# Reading a tryptophan-centred site: edits to a minibinder for the DNA polymerase III chi subunit

A tryptophan dominates this site. It sits near the end of a target helix, broad and greasy, with an acidic residue one turn before it and a proline-rich loop just after. The target is the chi subunit of DNA polymerase III from a Syntrophobacteraceae bacterium, a protein that belongs to the bacterial clamp-loader assembly. The binder is a 90-residue minibinder.

No binding measurements support anything below: the structures and the outcomes alike are computed predictions.

Target sequence: MTTTLLFIETRSADKRMVLCQQVERFYEKGQRVLVVTDSTLAAQHLDLMLWTFSQPSFIPHRVVAASLDTPLVEPVIVVPSPLVIHGYEVLVADSRVTLDFLQHFSTAVLFVLTDDPNQRQDSRLLWQGARDRGLALQHIPYSPGNSPRSS

Starting binder sequence: MSREEEKEEYKKLFTEFLKELIEMLEEEIGKKKLKSEEGKKYLKFVMGEAMRKLVDKKAAERGGNPEAYSIMFDAMKETMKEVFEEWLKQ

In silico complex, binder last:
């Protein structure tokens, strides 16, 4: 089994809205989703956004600070650091993660920030490393029609 | 009892709970303020937090059974959507 990496282009201001939309997409397919952040505050912010980002959306989710928090039964889990939690086949990364971490999942959703040169370079290096490992890669270019704020 | 029958029983419980929660918030905050854009987001957040706690309580009564959680999450999602959308029409 090899991990499929989805590199999604977005702007910094739109990233978390697009992130919530991706969580919803996989949740609606019946898949279990792990959202990784880099702090307790980031996880708490995403907890709020998952309840509020879309008026009709009520995705069951929970913030988990450690792998021993039980029960882990929600279809969506948000963590403040890269924790390996078995039974969650889709990763959606709000923060930087390693290739070794990504390979625990069937699908990993990653964001490329078109307006942040340093983050864009980090994404390029991650892409190259994933290609060197033979992982499946998909790139979704920025499209104004796919923007949460398109007019 | 089938999964659908069990889900419908949870939906009845969750509907009553959420309607009482909304009435309490309307009394505490005021209907106009709660219907504002910020109030709607606040209501969705409070509904989510309250439902998480209720589901945990009910699942504990069933020994933390994963199938019971699965049924309750389906009921929770459907009920929150139905109750919130009906409230918006009022």

The tryptophan is the target's Trp51. Around it lie the target's Asp47 and Leu48 on the same helix, a loop running from Ser54 to Arg62, a second loop at Val73 to Pro75, and Tyr27 on another helix. The binder met this surface with two helices, its third and fourth. From helix 3, Phe45 packed on Leu48 and Trp51, while Lys44 hydrogen-bonded to loop backbone. From helix 4, Met76 and Met80 also packed on Trp51.

Each round tested one edit on the incumbent, the best design so far, and an edit was carried forward only if it was predicted to do better.

## F73M

The binder's Phe73, on helix 4, packed on the target's Pro60, Val73, Glu74 and Pro75. This edit swapped its aromatic ring for a flexible thioether chain. Here's what F73M did to this binder: by prediction, it kept affinity about unchanged, and the incumbent stayed.

Met73 made only slight contact with Pro60, Val73 and Glu74. Elsewhere, the binder's Tyr69 gained hydrogen bonds to the target's Arg62 and Glu74, and its Lys77 packed on Pro60. Those gains may have offset the lost packing.

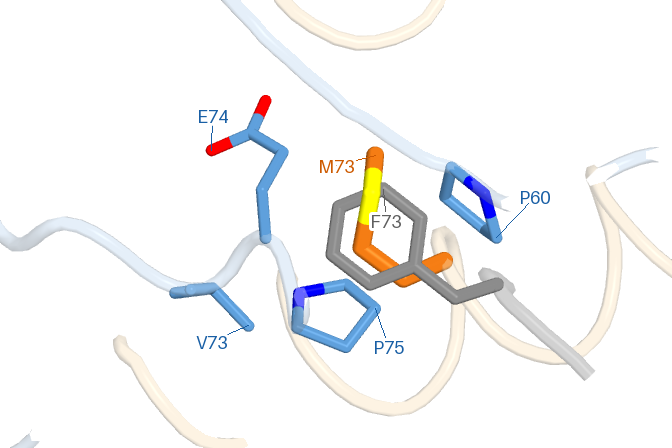
F73M, with the old side chain in gray, the new one in orange and the target's Pro60, Val73, Glu74 and Pro75 in blue. Dashes in these pictures mark polar contacts in a single prediction; only those that persist from model to model count as bonds in the text.

## M80L

Met80, on the binder's helix 4, packed on the target's Trp51 and Phe58. Leucine is also hydrophobic, but shorter and branched. Following M80L, the binder–target complex showed badly impaired binding in the prediction, and the incumbent stayed.

The model could not place Leu80 reliably, so there are no contacts to explain the drop. One inference is that the site depended on methionine's length and flexibility, not just its greasiness.

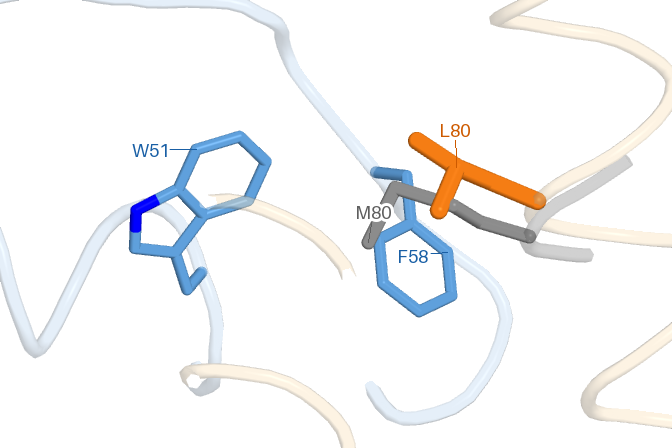
M80L beside the target's Trp51 and Phe58.

## E49K

Glu49, on the binder's helix 3, lay close to the target's Asp47, negative beside negative. Lysine reversed the charge. In the E49K variant, recognition of the target was predicted to be far poorer than in the incumbent, which stayed.

Lys49 did form a salt bridge with Asp47. But the binder's Arg52 gave up its own salt bridge with Asp47 and paired with the target's Glu74 instead, Phe73 lost Pro60, and Met76 lost Trp51. The new charge pair probably did not repay that disruption.

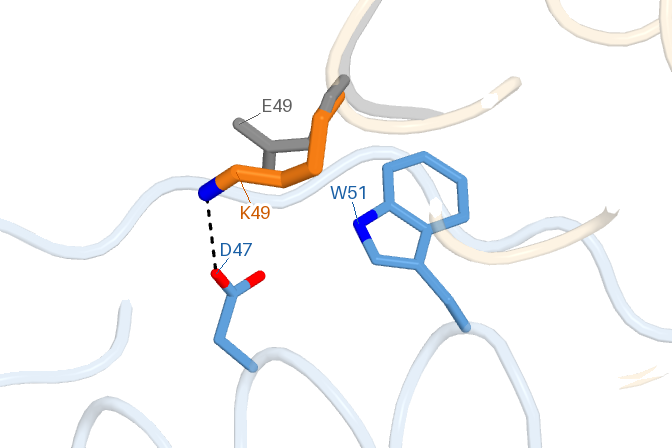
E49K beside the target's Asp47 and Trp51.

## Y69V

Tyr69, on the binder's helix 4, packed on the target's Val73. Valine kept a hydrophobic surface but removed the ring and its hydroxyl. Versus the incumbent, the Y69V variant was probably much the weaker binder, so it was dropped.

Val69 still packed on Val73, and the binder's Lys77 gained a salt bridge with the target's Glu28. Even so, the smaller side chain likely covered less of the target than tyrosine had.

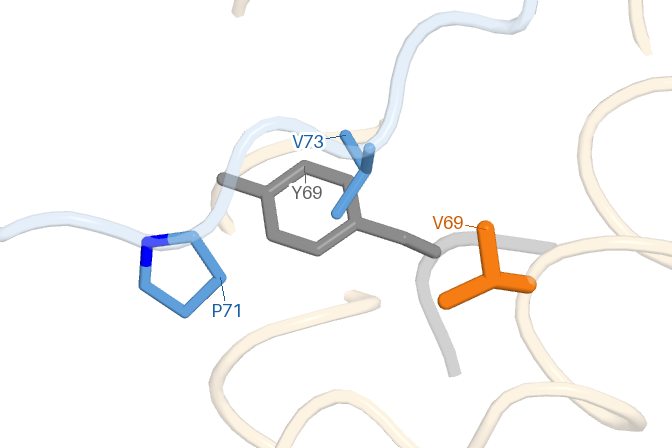
Y69V beside the target's Pro71 and Val73.

## D56F

Asp56, on the binder's helix 3, formed a salt bridge with the target's Arg62, though it also sat near the like-charged Glu74. Phenylalanine removed the charge and added an aromatic ring. With D56F, the binder likely ranked far below the incumbent, which was kept.

No dependable position emerged for Phe56. The simplest inference is that Arg62 lost its acidic partner and a neutral ring could not replace it.

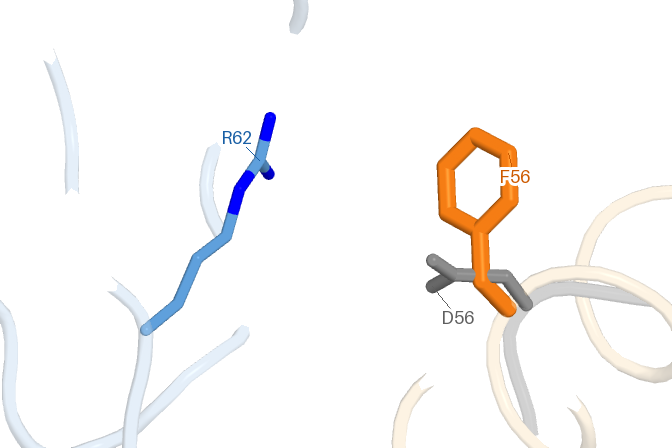
D56F beside the target's Arg62.

## M80F

This edit returned to Met80, which packed on the target's Trp51 and Phe58, and put an aromatic ring there. Here's what M80F did to this binder: it lowered predicted affinity by a large margin, and the incumbent stayed.

Phe80 kept both of its target contacts. The losses were among its neighbours: the binder's Lys44 lost packing on Phe58, Met76 on Trp51 and Lys77 on Tyr27. A bulkier, stiffer side chain probably fitted poorly among them.

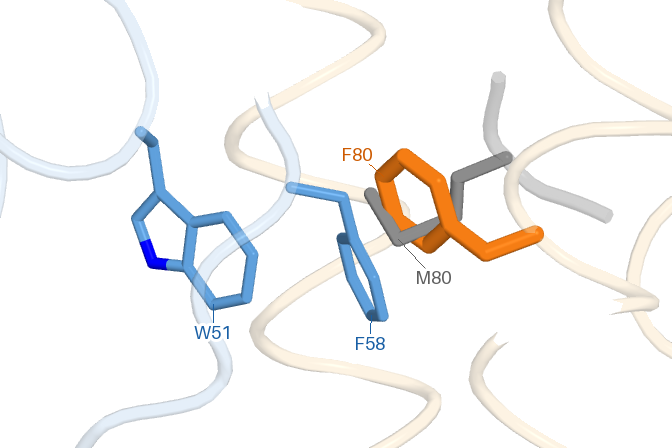
M80F beside the target's Trp51 and Phe58.

## G48W

Gly48, on the binder's helix 3, only grazed the target's Trp51. Tryptophan is the largest side chain that could be put there. Following G48W, the binder–target complex showed severely impaired binding in the prediction, and the edit was not kept.

Trp48 had no trustworthy placement, so the contacts are silent. Glycine has no side chain, and there was probably little room for one so large.

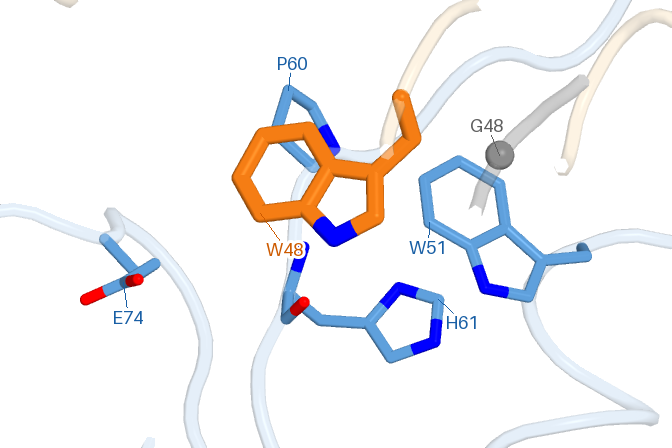
G48W beside the target's Trp51, Pro60, His61 and Glu74.

## K77D

Lys77, on the binder's helix 4, packed on the target's Tyr27 through its long chain. Aspartate is shorter and carries the opposite charge. In the K77D variant, recognition of the target was predicted to be improved over the incumbent, so K77D was carried forward.

Asp77 formed a hydrogen bond with Tyr27, and the binder's Met47 came to pack on the target's Phe58. A polar contact with the tyrosine, where lysine had only packed, may account for the gain.

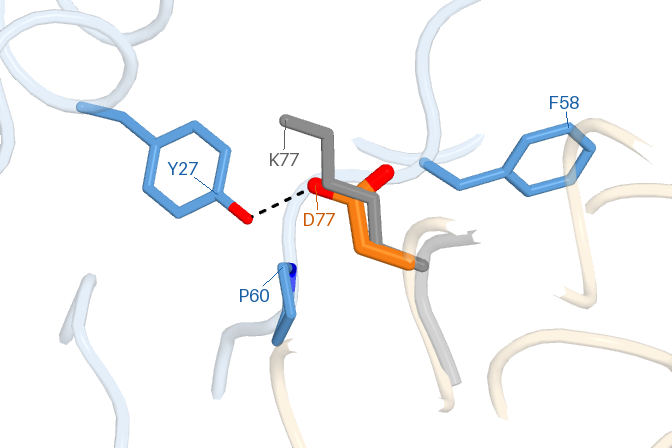
K77D beside the target's Tyr27, Phe58 and Pro60.

## F84L

Phe84, on helix 4 of the new incumbent, packed on the target's Gln55 and Phe58. Leucine is smaller and not aromatic. Versus the incumbent, the F84L variant was probably the weaker binder, and it was set aside.

Leu84 kept Phe58 but lost Gln55. The binder's Lys44 also lost its hydrogen bond to the backbone of Ser57, and Met47 lost Phe58. The smaller side chain likely left this end of the interface less well filled.

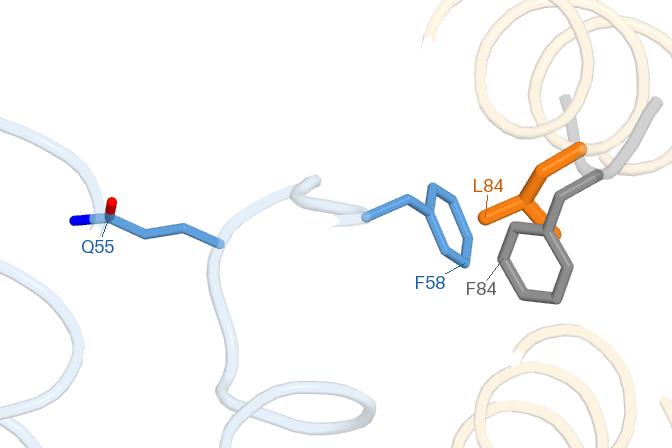
F84L beside the target's Gln55 and Phe58.

## E49H

Glu49 was still close to the like-charged Asp47 of the target. Histidine removed the negative charge and offered a ring able to hydrogen-bond. With E49H, the binder likely ranked below the incumbent, which stayed.

His49 did hydrogen-bond to Asp47, and no other contact was reported lost. The contacts therefore do not explain the decline.

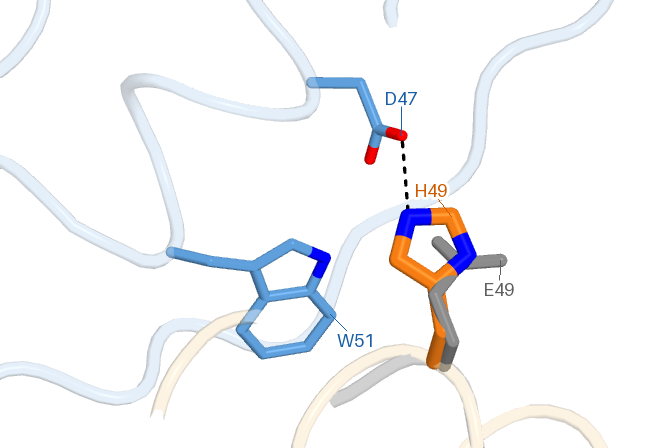
E49H beside the target's Asp47 and Trp51.

## F73M with Asp77 in place

The same edit was tried again, now on the incumbent carrying K77D. Phe73 still packed on the target's Pro60, Val73, Glu74 and Pro75. Here's what F73M did to this binder: this time it lowered predicted affinity sharply, and phenylalanine was kept.

Met73 again made only slight contacts, and the binder's Met76 lost its packing on Pro60. None of the compensating contacts seen earlier were reported, which may be why the loss of the ring now counted.

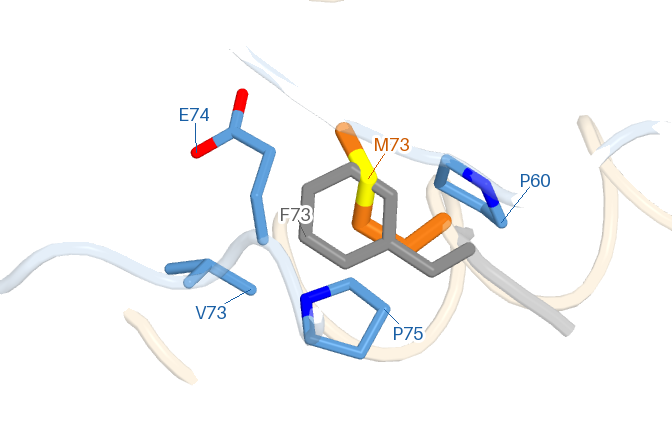
F73M on the K77D background, beside the target's Pro60, Val73, Glu74 and Pro75.

## M80L with Asp77 in place

Leucine was also retried at Met80, which packed on the target's Trp51 and Phe58. Following M80L, the binder–target complex again showed badly impaired binding in the prediction, and the incumbent stayed.

Once more Leu80 could not be positioned with confidence. The earlier inference stands, but no contacts confirm it: a shorter, branched chain seems a poor substitute here.

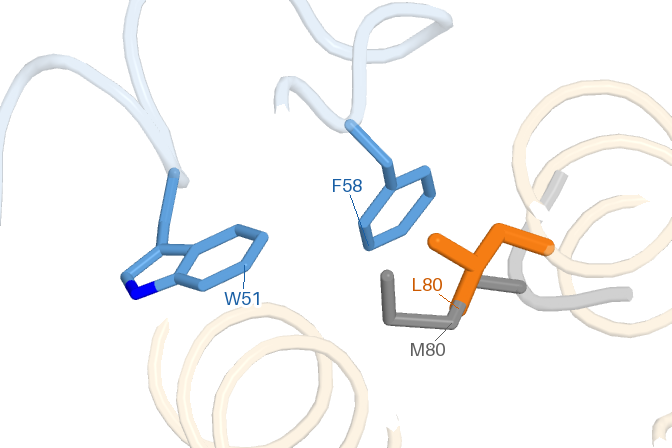
M80L on the K77D background, beside the target's Trp51 and Phe58.

## R52M

Arg52, on the binder's helix 3, had a salt bridge with the target's Asp47, a hydrogen bond to the backbone of His61, and packing on Trp51 and Arg62. Methionine gave up the charge and the hydrogen bond. In the R52M variant, recognition of the target was predicted to be improved over the incumbent, and R52M joined K77D in the design.

Met52 packed on Trp51, Pro60 and Arg62. The binder's Lys44 gained packing on Thr52, and Asp56 no longer sat close to Glu74. Hydrophobic contact beside a tryptophan and a proline was probably worth more here than the lost polar contacts.

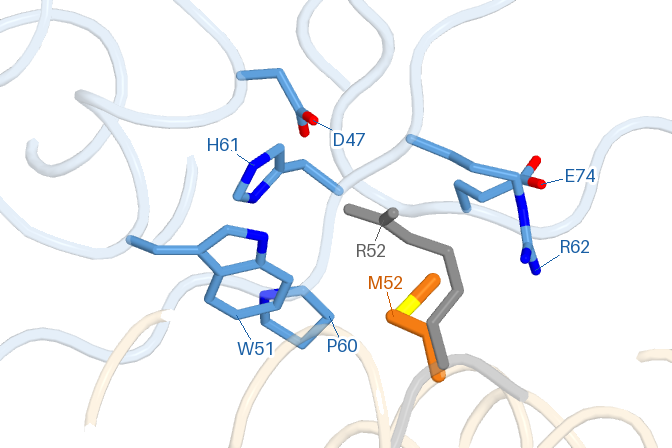
R52M beside the target's Asp47, Trp51, Pro60, His61, Arg62 and Glu74.

## F45Y

Phe45, on the binder's helix 3, packed on the target's Leu48 and Trp51. Tyrosine kept the ring and added a hydroxyl. Versus the incumbent, the F45Y variant was probably about as good a binder, which was not enough to replace it.

Tyr45 packed on the same two residues. The ring appears to have done the work, with the hydroxyl adding no reported contact.

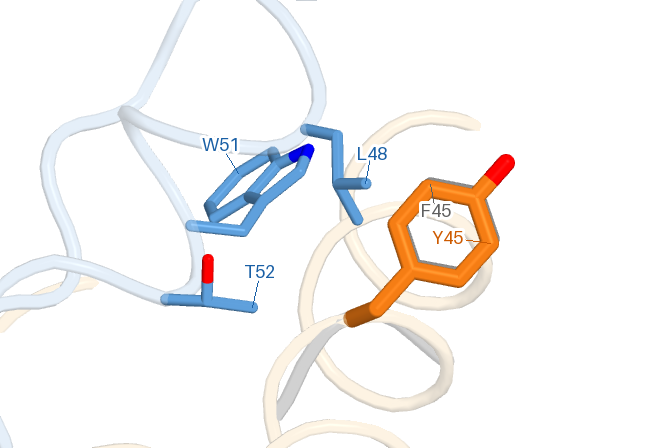
F45Y beside the target's Leu48, Trp51 and Thr52.

## M80I

In this incumbent, Met80 packed on the target's Phe58. Isoleucine is hydrophobic but branched close to the backbone. With M80I, the binder likely ranked far below the incumbent, which stayed.

Ile80 still packed on Phe58, but the binder's Met47 and Lys81 both lost that residue, and Met52 lost Arg62. The stiffer, branched chain probably suited its surroundings less well than methionine.

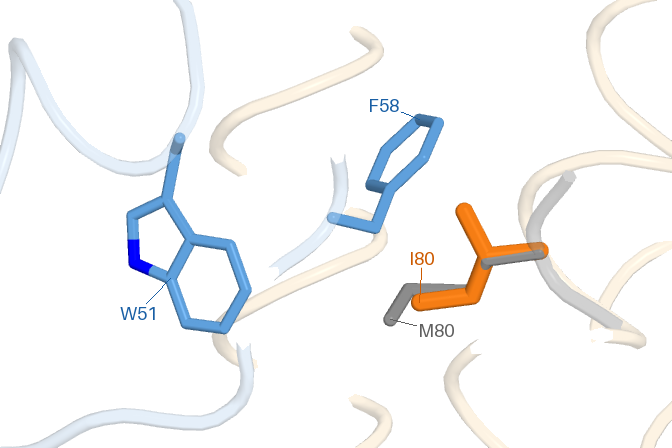
M80I beside the target's Trp51 and Phe58.

## G48V

Gly48 still made only marginal contact with the target's Trp51. Valine is a far smaller addition than tryptophan. Here's what G48V did to this binder: it lowered predicted affinity by a large margin, and glycine was kept.

Val48 was not placed with confidence either. Even a modest side chain may have been too much at this position.

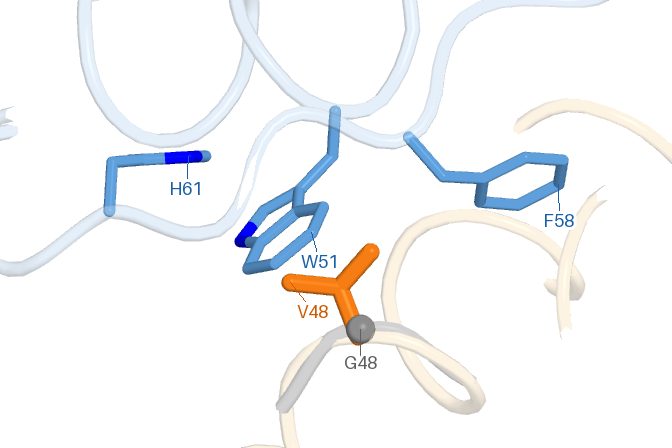
G48V, laid onto the earlier design's pose, beside the target's Trp51, Phe58 and His61.

## D77R

Asp77 hydrogen-bonded to the target's Tyr27 and packed on it. Arginine restored a long, positive side chain. Following D77R, the binder–target complex showed roughly unchanged binding in the prediction, so aspartate stayed.

Arg77 formed salt bridges with the target's Glu24 and Glu28, hydrogen-bonded to the backbone of Ser57, and packed on Tyr27, Glu28 and Phe58. The binder's Phe84 also gained Pro56. Against that, Lys44 lost hydrogen bonds to the backbone of Trp51 and Gln55, along with packing on Gln55. Gains and losses plausibly cancelled.

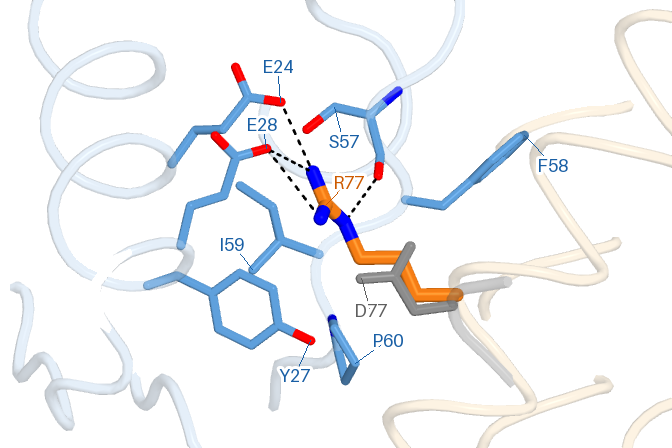
D77R beside the target's Glu24, Tyr27, Glu28, Ser57, Phe58, Ile59 and Pro60.

## Y69D

Tyr69 still packed on the target's Val73. Aspartate removed the ring and brought a negative charge. In the Y69D variant, recognition of the target was predicted to be far poorer than in the incumbent, which stayed.

Asp69 touched Val73, but a small charged group is an unlikely match for a hydrophobic valine. The binder's Asp56 also drew close to the like-charged Glu74, Lys44 lost contacts with Trp51 and Thr52, and Lys81 lost Pro56.

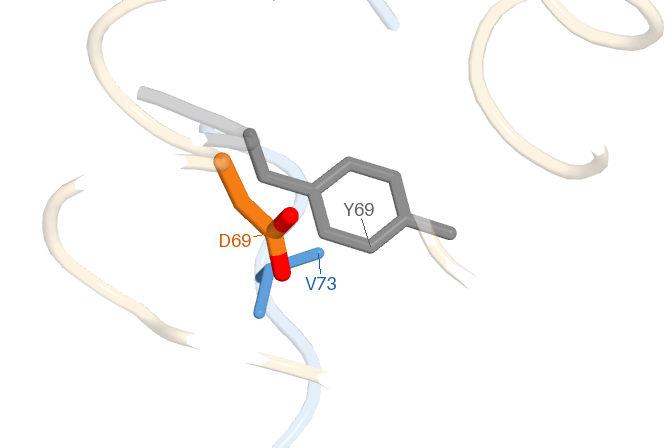
Y69D beside the target's Val73.

## The design that remained

The best design carried K77D and R52M, and was predicted to bind far better than the starting binder.

Final binder sequence: MSREEEKEEYKKLFTEFLKELIEMLEEEIGKKKLKSEEGKKYLKFVMGEAMMKLVDKKAAERGGNPEAYSIMFDAMDETMKEVFEEWLKQ

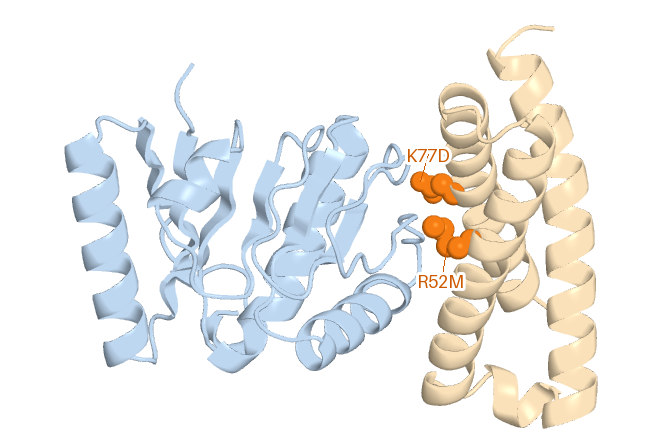
The whole final complex, with the target in pale blue, the binder in pale orange and the side chains that differ from the start as orange spheres.

## What this target wants from a binder

The predictions favor a hydrophobic core around the target's Trp51 and Phe58. Position 80 was the strictest: leucine, phenylalanine and isoleucine all fared far worse than methionine, so a long, unbranched, flexible chain looks best. Position 45 wants an aromatic ring, and either phenylalanine or tyrosine served. Position 84 favored phenylalanine over leucine, and position 52 favored methionine over arginine despite the salt bridge given up.

Near the target's Val73, tyrosine at position 69 outperformed both valine and aspartate. Phenylalanine at 73 is the safer choice, though methionine was tolerated in the starting design.

Charge needs to be judged by position. Aspartate at 56, facing Arg62, is worth keeping, although only phenylalanine was tried against it. At 77, aspartate and arginine looked about equal, and aspartate beat lysine, so a polar contact seems to matter more there than the sign of the charge. At 49, glutamate did better than lysine or histidine, even though both made attractive contacts with Asp47.

Avoid any side chain at Gly48, judging by tryptophan and valine. Lys44, with its many contacts to the 51–58 stretch, looks important, but it was never varied, so its value remains untested.